Side-chain substitutions in a minibinder against a Bacteroidota response regulator

The site on this target, a response regulator from Bacteroidota, poses a problem of mixed chemistry. A short strand and the helices and loops around it present aromatic and aliphatic side chains, exposed backbone groups and charges of both signs. A binder has to fit them all, and every polar group it covers gives up some contact with water. The binder here has 69 residues and meets the site mainly through the second of two helices. All structures and binding effects are predicted by computation, and none is measured.

Target sequence: MNYNGPVIVIEDDADDQEILEEVFIKLDYKNEIIFFSDGEEALKYLNRSDISPFLILSDINMPRLDGFALRNKIKTDAALQVKCIPYLFFSTASTQKAVIEAYSLSVQGFFLKQESMSELEKTISVIMEYWKRCVAPNSF

Starting binder sequence: SRLEREIAALERQLAAIQEEGRRLAEAVKANGGEPTPAMKREADSILHRYHNVLKEKAEKSLKLFDLLN

Computed backbone of the complex, before any changes:
């Protein structure tokens, strides 16, 4: 696991990207935070470079390639599997269809986007500290 | 230790919540893929409980790691 690797954030809503960027700045982690609004672009990035990301935070509902489809592509790709990148879903409760599908796929590492900046900061801090300690490789 | 027992209990809770999600997904499928309002409320409850239990498990795992190292 590359503790100093970039955090890949896949989020199609620009306002949510801004909020998460502000959270990461406030928490002052040294990791580079790389945003993608498109799961296909994120997948191309993961395949095209000799990078080792620290972890992936992914929304479920995205146009063209949703979070479930992206996770499946990563899980079945031998080159990406050896990188052992934690994949965590980070979604809102109002995404009803994706919510039900997440549980039907036995999702591990699922968190809700909280409206309070304080609670969002706490959630991101727990995720970062947990994986920095490598308590469980691949999932919680 | 006490923390290890608490973490194991939270793991059991996570598995139970995941099973609730599987059952709900099958119920939605049996309803032609259209969740009823009651199913939507149940899904929301499942997700909030999963989030809270997973966060608590992570927090306790961090405490256990700090105690052992």
């Amino acid at each position: 696991m590359n503790y100093n690797g970039p955090v890949i954030v896949i989020e199609d809503d620009a306002d949510d990207q801004e909020i998460l960027e502000e959270v990461f700045i406030k928490l002052d982690y040294k990791n580079e935070i790389i945003f993608f609004s498109d799961g296909e672009e994120a997948l191309k990035y993961l395949n095209r470079s000799d990078i080792s990301p620290f972890l992936i935070l992914s929304d479920i509902n995205m146009p063209r390639l949703d979070g479930f489809a992206l996770r499946n592509k990563i899980k079945t790709d031998a080159a990406l599997q050896v990188k052992c990148i934690p994949y965590l879903f980070f979604s809102t409760a109002s995404t009803q269809k994706a919510v039900i599908e997440a549980y039907s796929l036995s999702v591990q590492g699922f968190f809700l986007k909280q409206e309070s900046m304080s609670e969002l900061e706490k959630t991101i801090s727990v995720i970062m500290e947990y994986w920095k300690r490598c308590v469980a490789p691949n999932s919680f | 230790s006490r923390l290890e027992r608490e973490i194991a209990a939270l793991e059991r809770q996570l598995a139970a919540i995941q099973e609730e999600g599987r059952r709900l997904a099958e119920a939605v499928k049996a309803n032609g893929g259209e969740p009823t309002p009651a199913m939507k409320r149940e899904a929301d409850s499942i997700l909030h409980r999963y989030h809270n239990v997973l966060k608590e498990k992570a927090e306790k795992s961090l405490k256990l790691f700090d105690l052992l190292n």

Each variant is made from the running best, which at first is the starting design.

1. With phenylalanine in place of both Ala43 and Asp44, the interface is predicted to become weaker. In the binder's second helix, Ala43 rests against target Val99, and Asp44 only grazes target Ala93. The variant cannot be placed reliably on the target. Two large rings may crowd this end of the interface, but their effects cannot be separated. Neither is kept.

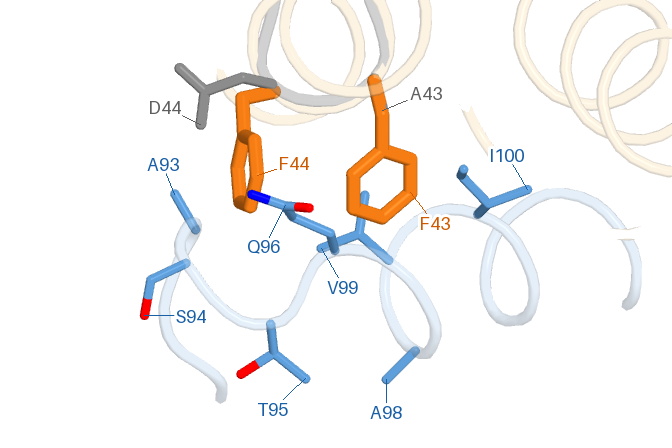
Phenylalanine in place of Ala43 and Asp44, overlaid on the earlier pose near target Ala93, Gln96 and Val99, with old side chains gray, new ones orange and target residues blue. These views use one predicted model apiece and draw its polar contacts as dashes; the text follows the consensus of the predictions, so the two can differ.

2. Tyrosine in place of His48 and valine in place of Glu59, computed against the running best, come out negative for binding. His48 lies against target Leu112 and Glu59 against target Val126. No dependable binding mode emerges for the variant. The larger ring could fit poorly, or valine could disfavor the helix, and both substitutions are dropped.

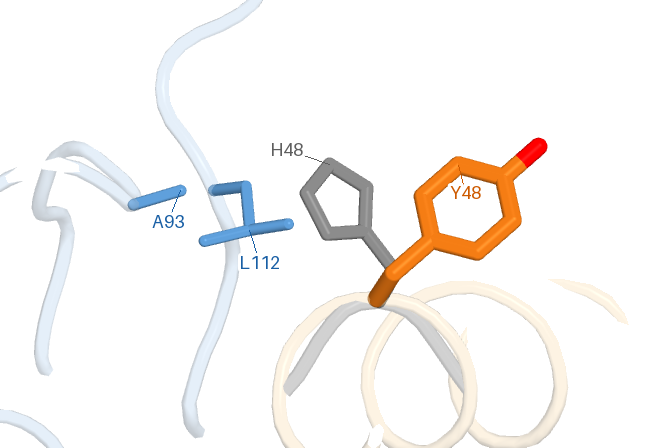
Tyrosine in place of His48, overlaid on the earlier pose beside target Ala93 and Leu112.

3. Swapping in arginine in place of Lys55 and methionine in place of Leu62 is expected to leave an about equally good binder. Arginine retains the salt bridge to target Glu119, lies along Lys122, Thr123 and Val126, and hydrogen bonds to Thr123. Methionine adds target Val126 to leucine's contacts with Glu129, Tyr130 and Arg133. Arginine also brings its positive charge close to target Lys122, which may offset the added packing. The running best stands.

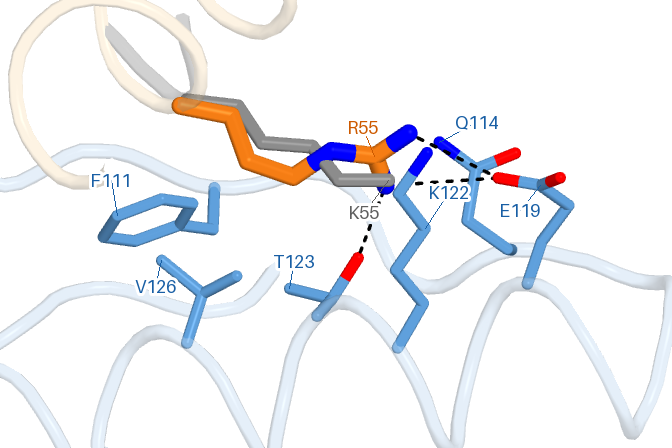
Arginine in place of Lys55, with target Glu119, Lys122, Thr123 and Val126.

4. Arginine in place of Leu54: probably a worse binder, by prediction. Leu54 sits midway along the binding face, against target Gly109, Phe111 and Phe140. The variant has no trustworthy placement. A likely reason is that a charged group is costly to bury where leucine meets the aromatic rings. Leucine stays.

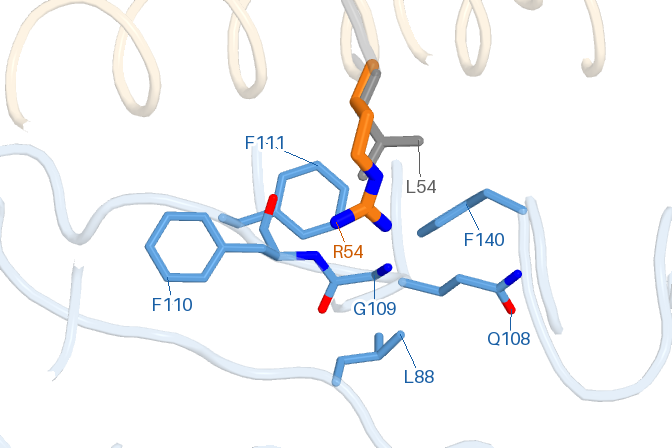
Arginine in place of Leu54, overlaid on the earlier pose among target Gly109, Phe111 and Phe140.

5. Once methionine is in place of Lys55, the modelled interaction is greatly strengthened. The salt bridge to target Glu119 goes, and methionine settles against Phe111, Lys122, Thr123 and Val126. Binder Glu59 gains a salt bridge to target Lys122, while binder Leu54 and Ala58 lose touch with Gly109 and Tyr130, respectively. The spot appears to prefer a flexible nonpolar chain that reaches Phe111, a contact neither lysine nor arginine makes. This variant becomes the running best.

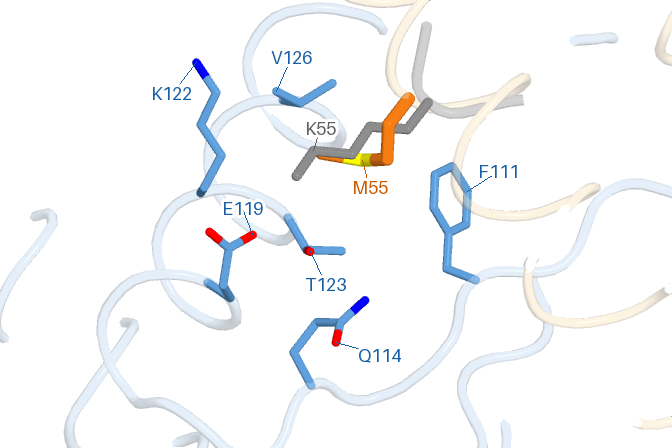
Methionine in place of Lys55, with target Phe111, Glu119, Lys122, Thr123 and Val126.

6. With isoleucine in place of Leu62, the interface is predicted to become stronger. Isoleucine keeps the contacts with target Glu129, Tyr130 and Arg133 and adds Val126. Farther off, binder Gln18 comes against target Leu105. Methionine also reaches Val126 in variant 3 without a net gain, so the benefit may lie in how isoleucine's stiffer, branched shape fits the target helix. Ile62 is carried forward with Met55.

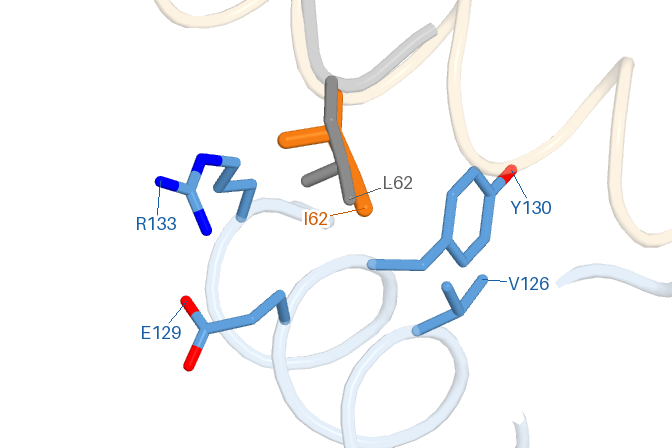
Isoleucine in place of Leu62, with target Val126, Glu129, Tyr130 and Arg133.

7. Asparagine in place of His51 and aspartate in place of Ile62, computed against the running best, are strongly negative for binding. His51 lies on target Phe111 and Leu112 and hydrogen bonds to Gln114 and the Leu112 backbone. Ile62 covers the target helix around Val126 and Tyr130. No reliable complex is obtained. Asparagine may be too short to reproduce histidine's bonds, and aspartate would put a negative charge near target Glu129. Either could account for the loss, and neither is kept.

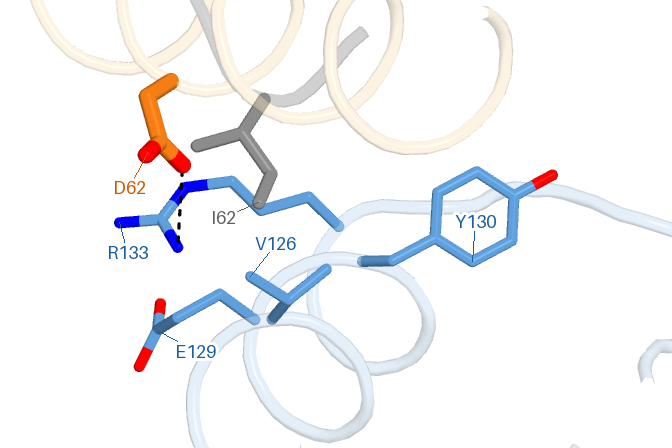
Aspartate in place of Ile62, overlaid on the earlier pose by target Val126, Glu129, Tyr130 and Arg133.

8. Swapping in glutamate in place of His51 and leucine in place of Phe65 is expected to leave a much weaker binder. The pair removes the histidine from the target strand and the ring that leans on target Arg133, and the variant's position is uncertain. This loss and the preceding one both involve His51, which suggests that it matters, although it is never changed alone. The running best is unchanged.

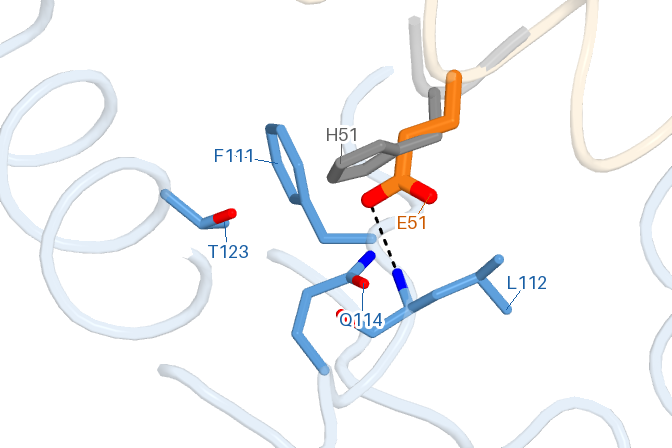
Glutamate in place of His51, overlaid on the earlier pose near target Phe111, Leu112 and Gln114.

9. Tyrosine in place of Phe65: probably a neutral change in predicted binding. Either ring rests on target Arg133, and the added hydroxyl finds no partner. Binder Leu47 picks up target Ala93 without evident benefit. The variant is set aside.

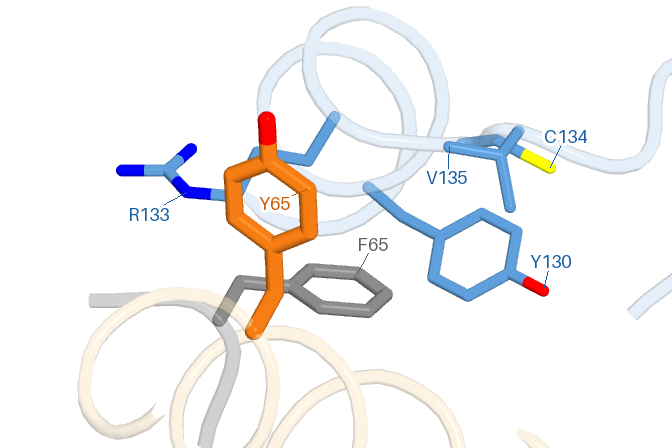
Tyrosine in place of Phe65, with target Tyr130, Arg133, Cys134 and Val135.

10. Once glutamate is in place of Pro35 and tyrosine in place of Phe65, the modelled interaction stays about as in the running best. In the binder's loop, glutamate keeps proline's contact with target Val99 and adds a hydrogen bond to its backbone. Tyrosine again meets target Arg133. A bond at the rim, competing with water, may be worth little. The pair is not adopted.

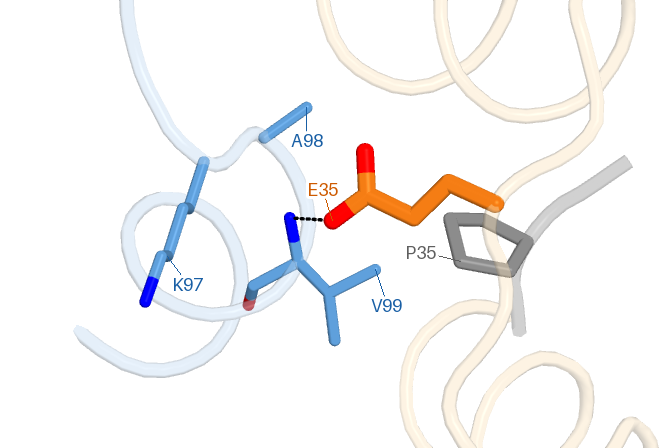
Glutamate in place of Pro35, with target Lys97, Ala98 and Val99.

11. With asparagine in place of Leu47, the interface is predicted to become neither stronger nor weaker. In the running best, Leu47 touches target Ala98, Glu101, Ala102, Leu105 and Phe110. Asparagine meets Val99, Phe110 and Leu112 and hydrogen bonds to Tyr103. Meanwhile the binder's first helix trades contacts with target Leu105 and Tyr103 for Ile100. This rearrangement may compensate for the loss of a nonpolar side chain. Leu47 remains.

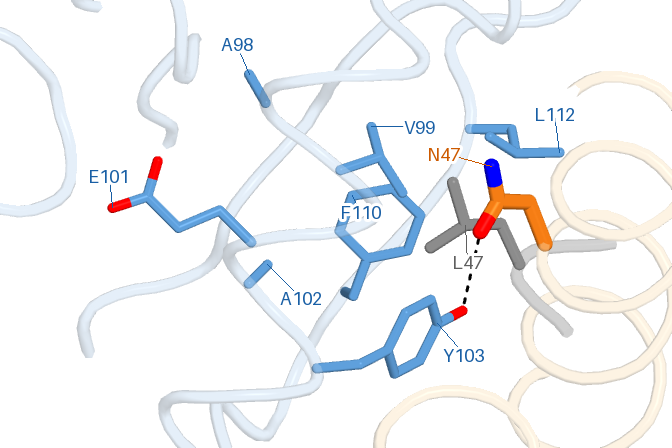
Asparagine in place of Leu47, with target Val99, Tyr103, Phe110 and Leu112.

12. Isoleucine in place of Gln18, computed against the running best, is flat for binding. This first-helix position loses its hydrogen bond to the backbone of target Leu105 but still touches that residue. The bond seems dispensable, and the running best stands.

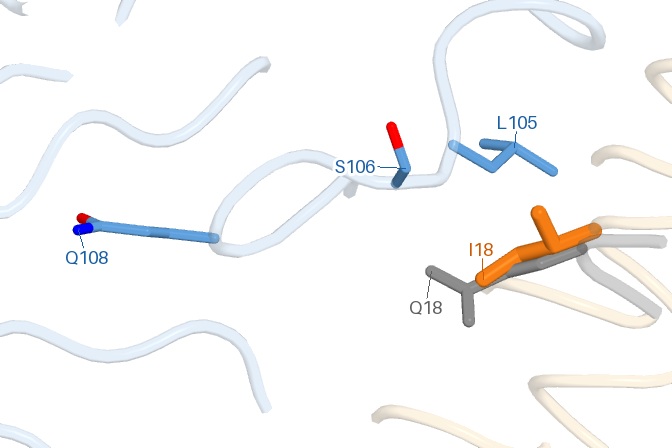
Isoleucine in place of Gln18, with target Leu105, Ser106 and Gln108.

13. Swapping in alanine in place of Gly21 is expected to leave a binder of about equal strength. Glycine, in the first helix, scarcely reaches target Ala102, whereas alanine's methyl group meets Ala102 and Leu105. The added surface is perhaps too small to matter, and it is not retained.

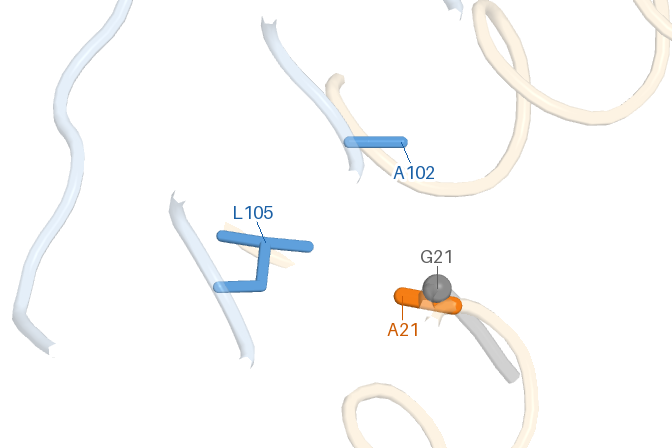
Alanine in place of Gly21, with target Ala102 and Leu105.

14. Phenylalanine in place of Ile46: probably neutral for binding, as modelled. Isoleucine only brushes target Ala102 and Leu105, while the ring lies against Tyr103 and the binder shifts. Its second helix gains contacts with target Val99 and Tyr130 as its first loses those with Leu105 and Tyr103. The exchanges appear to cancel, and Ile46 stays.

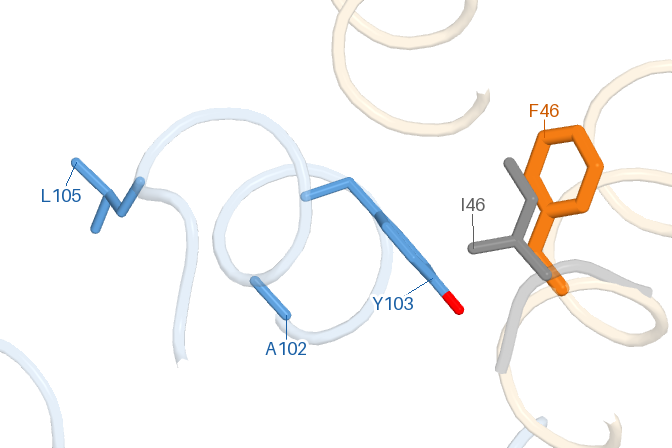
Phenylalanine in place of Ile46, with target Ala102, Tyr103 and Leu105.

15. Once arginine is in place of Leu47, the predicted interaction is essentially preserved. Arginine keeps leucine's contacts with target Ala102 and Phe110, reaches Ala93 and Leu112, and hydrogen bonds to the Ala93 backbone. Like asparagine, it finds a polar partner, which may explain why this position tolerates both. It is not carried forward.

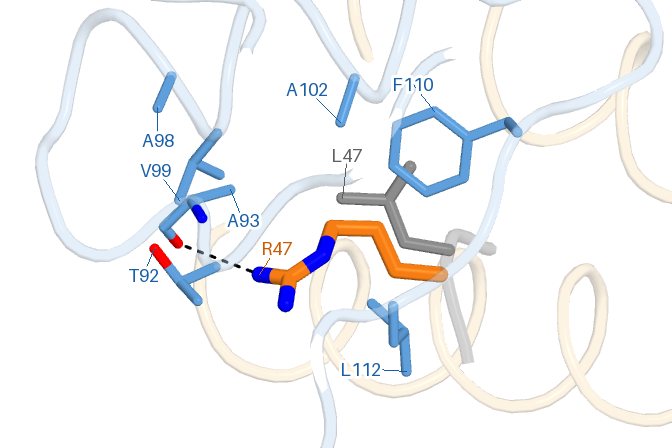
Arginine in place of Leu47, with target Ala93, Ala102, Phe110 and Leu112.

16. With glutamate in place of Ser45, the interface is predicted to be about as strong as before. Neither side chain has a lasting contact with the target, so the new charge probably stays in water. Binder Asp66 gains some packing against target Arg133, and the running best is unchanged.

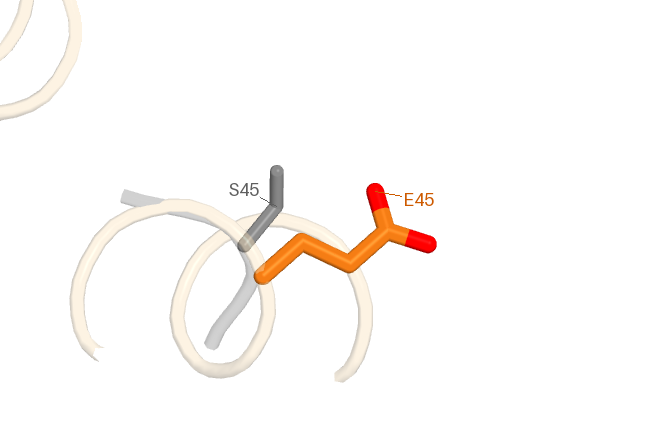
Glutamate in place of Ser45, with no target residue near enough to be drawn.

17. Glycine in place of Tyr50, computed against the running best, comes out roughly level for binding. Tyrosine lies on target Leu105 and Phe110, and glycine keeps neither contact. The binder shifts, bringing its Gln18 to target Val107 and moving its Val28 from Val99 to Ile100. That may compensate, though the contacts do not fully explain why losing a whole ring costs so little. Tyr50 stays.

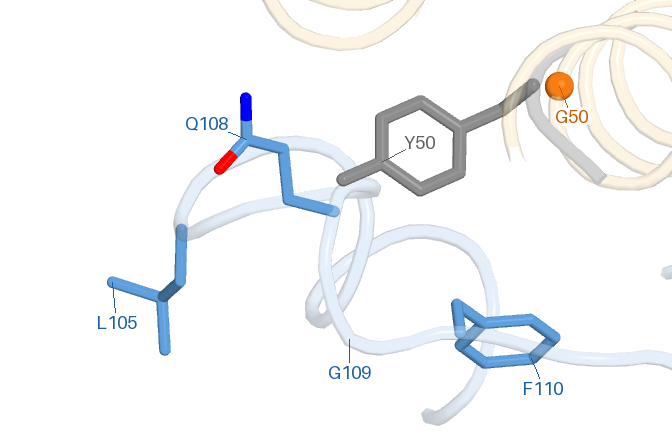
Glycine in place of Tyr50, with target Leu105, Gln108, Gly109 and Phe110.

18. Swapping in glutamine in place of Met55 and leucine in place of Glu59 is expected to leave a weaker binder. Glutamine still touches target Lys122 and Val126 and hydrogen bonds to Thr123, but it loses Phe111. Leucine keeps the contact with target Val126 and gives up the salt bridge to Lys122. The result fits a nonpolar preference at position 55, though the lost charge pair could also be responsible. Both are dropped.

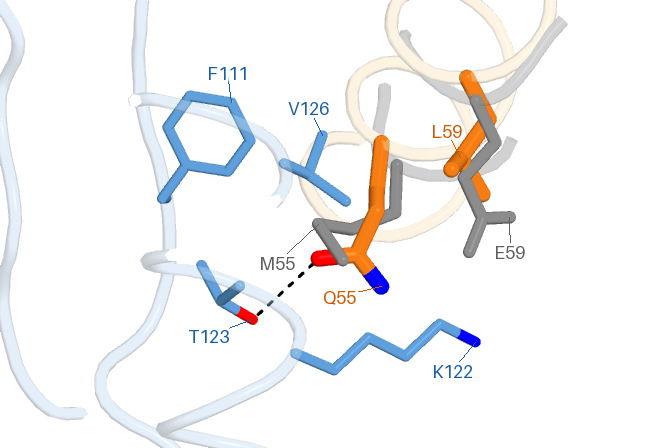
Glutamine in place of Met55 and leucine in place of Glu59, with target Phe111, Lys122, Thr123 and Val126.

19. Leucine in place of Ala58 with tyrosine in place of Phe65: probably a better binder, by prediction. Alanine touches only target Phe140, whereas leucine extends among Phe111, Val126, Tyr130 and Trp131. Tyrosine stays on target Arg133, and the binder's first helix and loop lose contacts with target Val99 and the Leu105 backbone. Since Tyr65 alone is neutral in variant 9, the gain most likely comes from leucine filling a largely aromatic hollow. Both substitutions enter the running best.

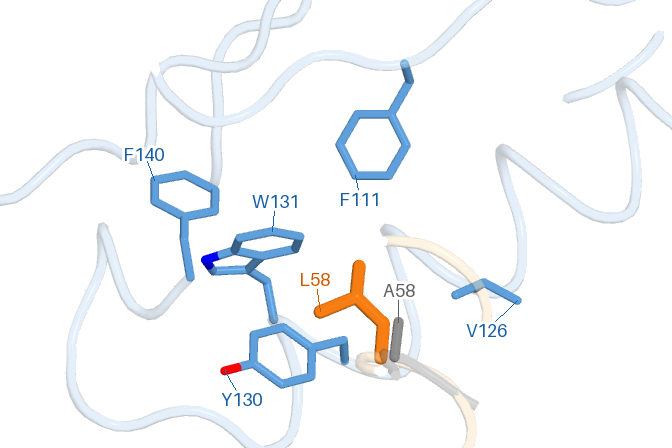
Leucine in place of Ala58, with target Phe111, Val126, Tyr130, Trp131 and Phe140.

The best design overall is variant 19, which carries Met55, Leu58, Ile62 and Tyr65. It is predicted to bind far better than the starting design, and its interface is modelled with confidence.

Final binder sequence: SRLEREIAALERQLAAIQEEGRRLAEAVKANGGEPTPAMKREADSILHRYHNVLMEKLEKSIKLYDLLN

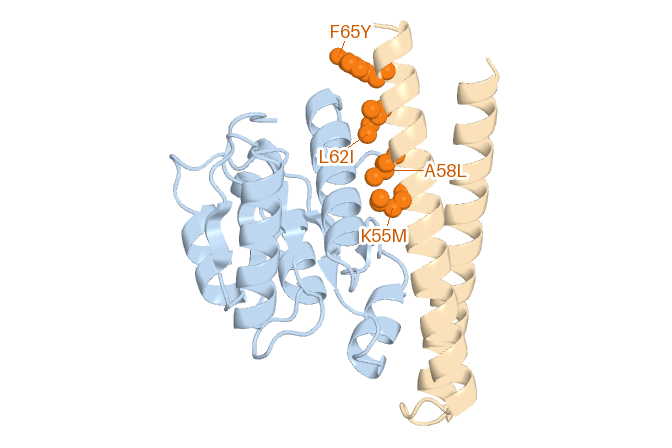
The whole final complex, with the target pale blue, the binder pale orange and the side chains that differ from the start as orange spheres.

The predictions favor a binder whose second helix lays a nonpolar ridge over target Phe111, Val126, Tyr130 and Trp131. That means methionine at 55, which gives the largest gain, leucine at 54 and 58, and isoleucine at 62. Beside the ridge they favor keeping His51, which both packs and hydrogen bonds at the target strand, although that evidence comes from paired substitutions. At the rim, the best design pairs binder Glu59 with target Lys122 and binder Asp66 with target Arg133, and either phenylalanine or tyrosine serves at 65. Binder positions 18, 21, 35, 45, 46, 47 and 50 accept the substitutions tried with little predicted effect, even when new contacts form. The predictions argue against a positive charge at 54 or 55. Less certainly, because these changes come in pairs, they also disfavor glutamine at 55, aspartate at 62, tyrosine at 48, a nonpolar replacement for Glu59, and bulky rings at 43 and 44.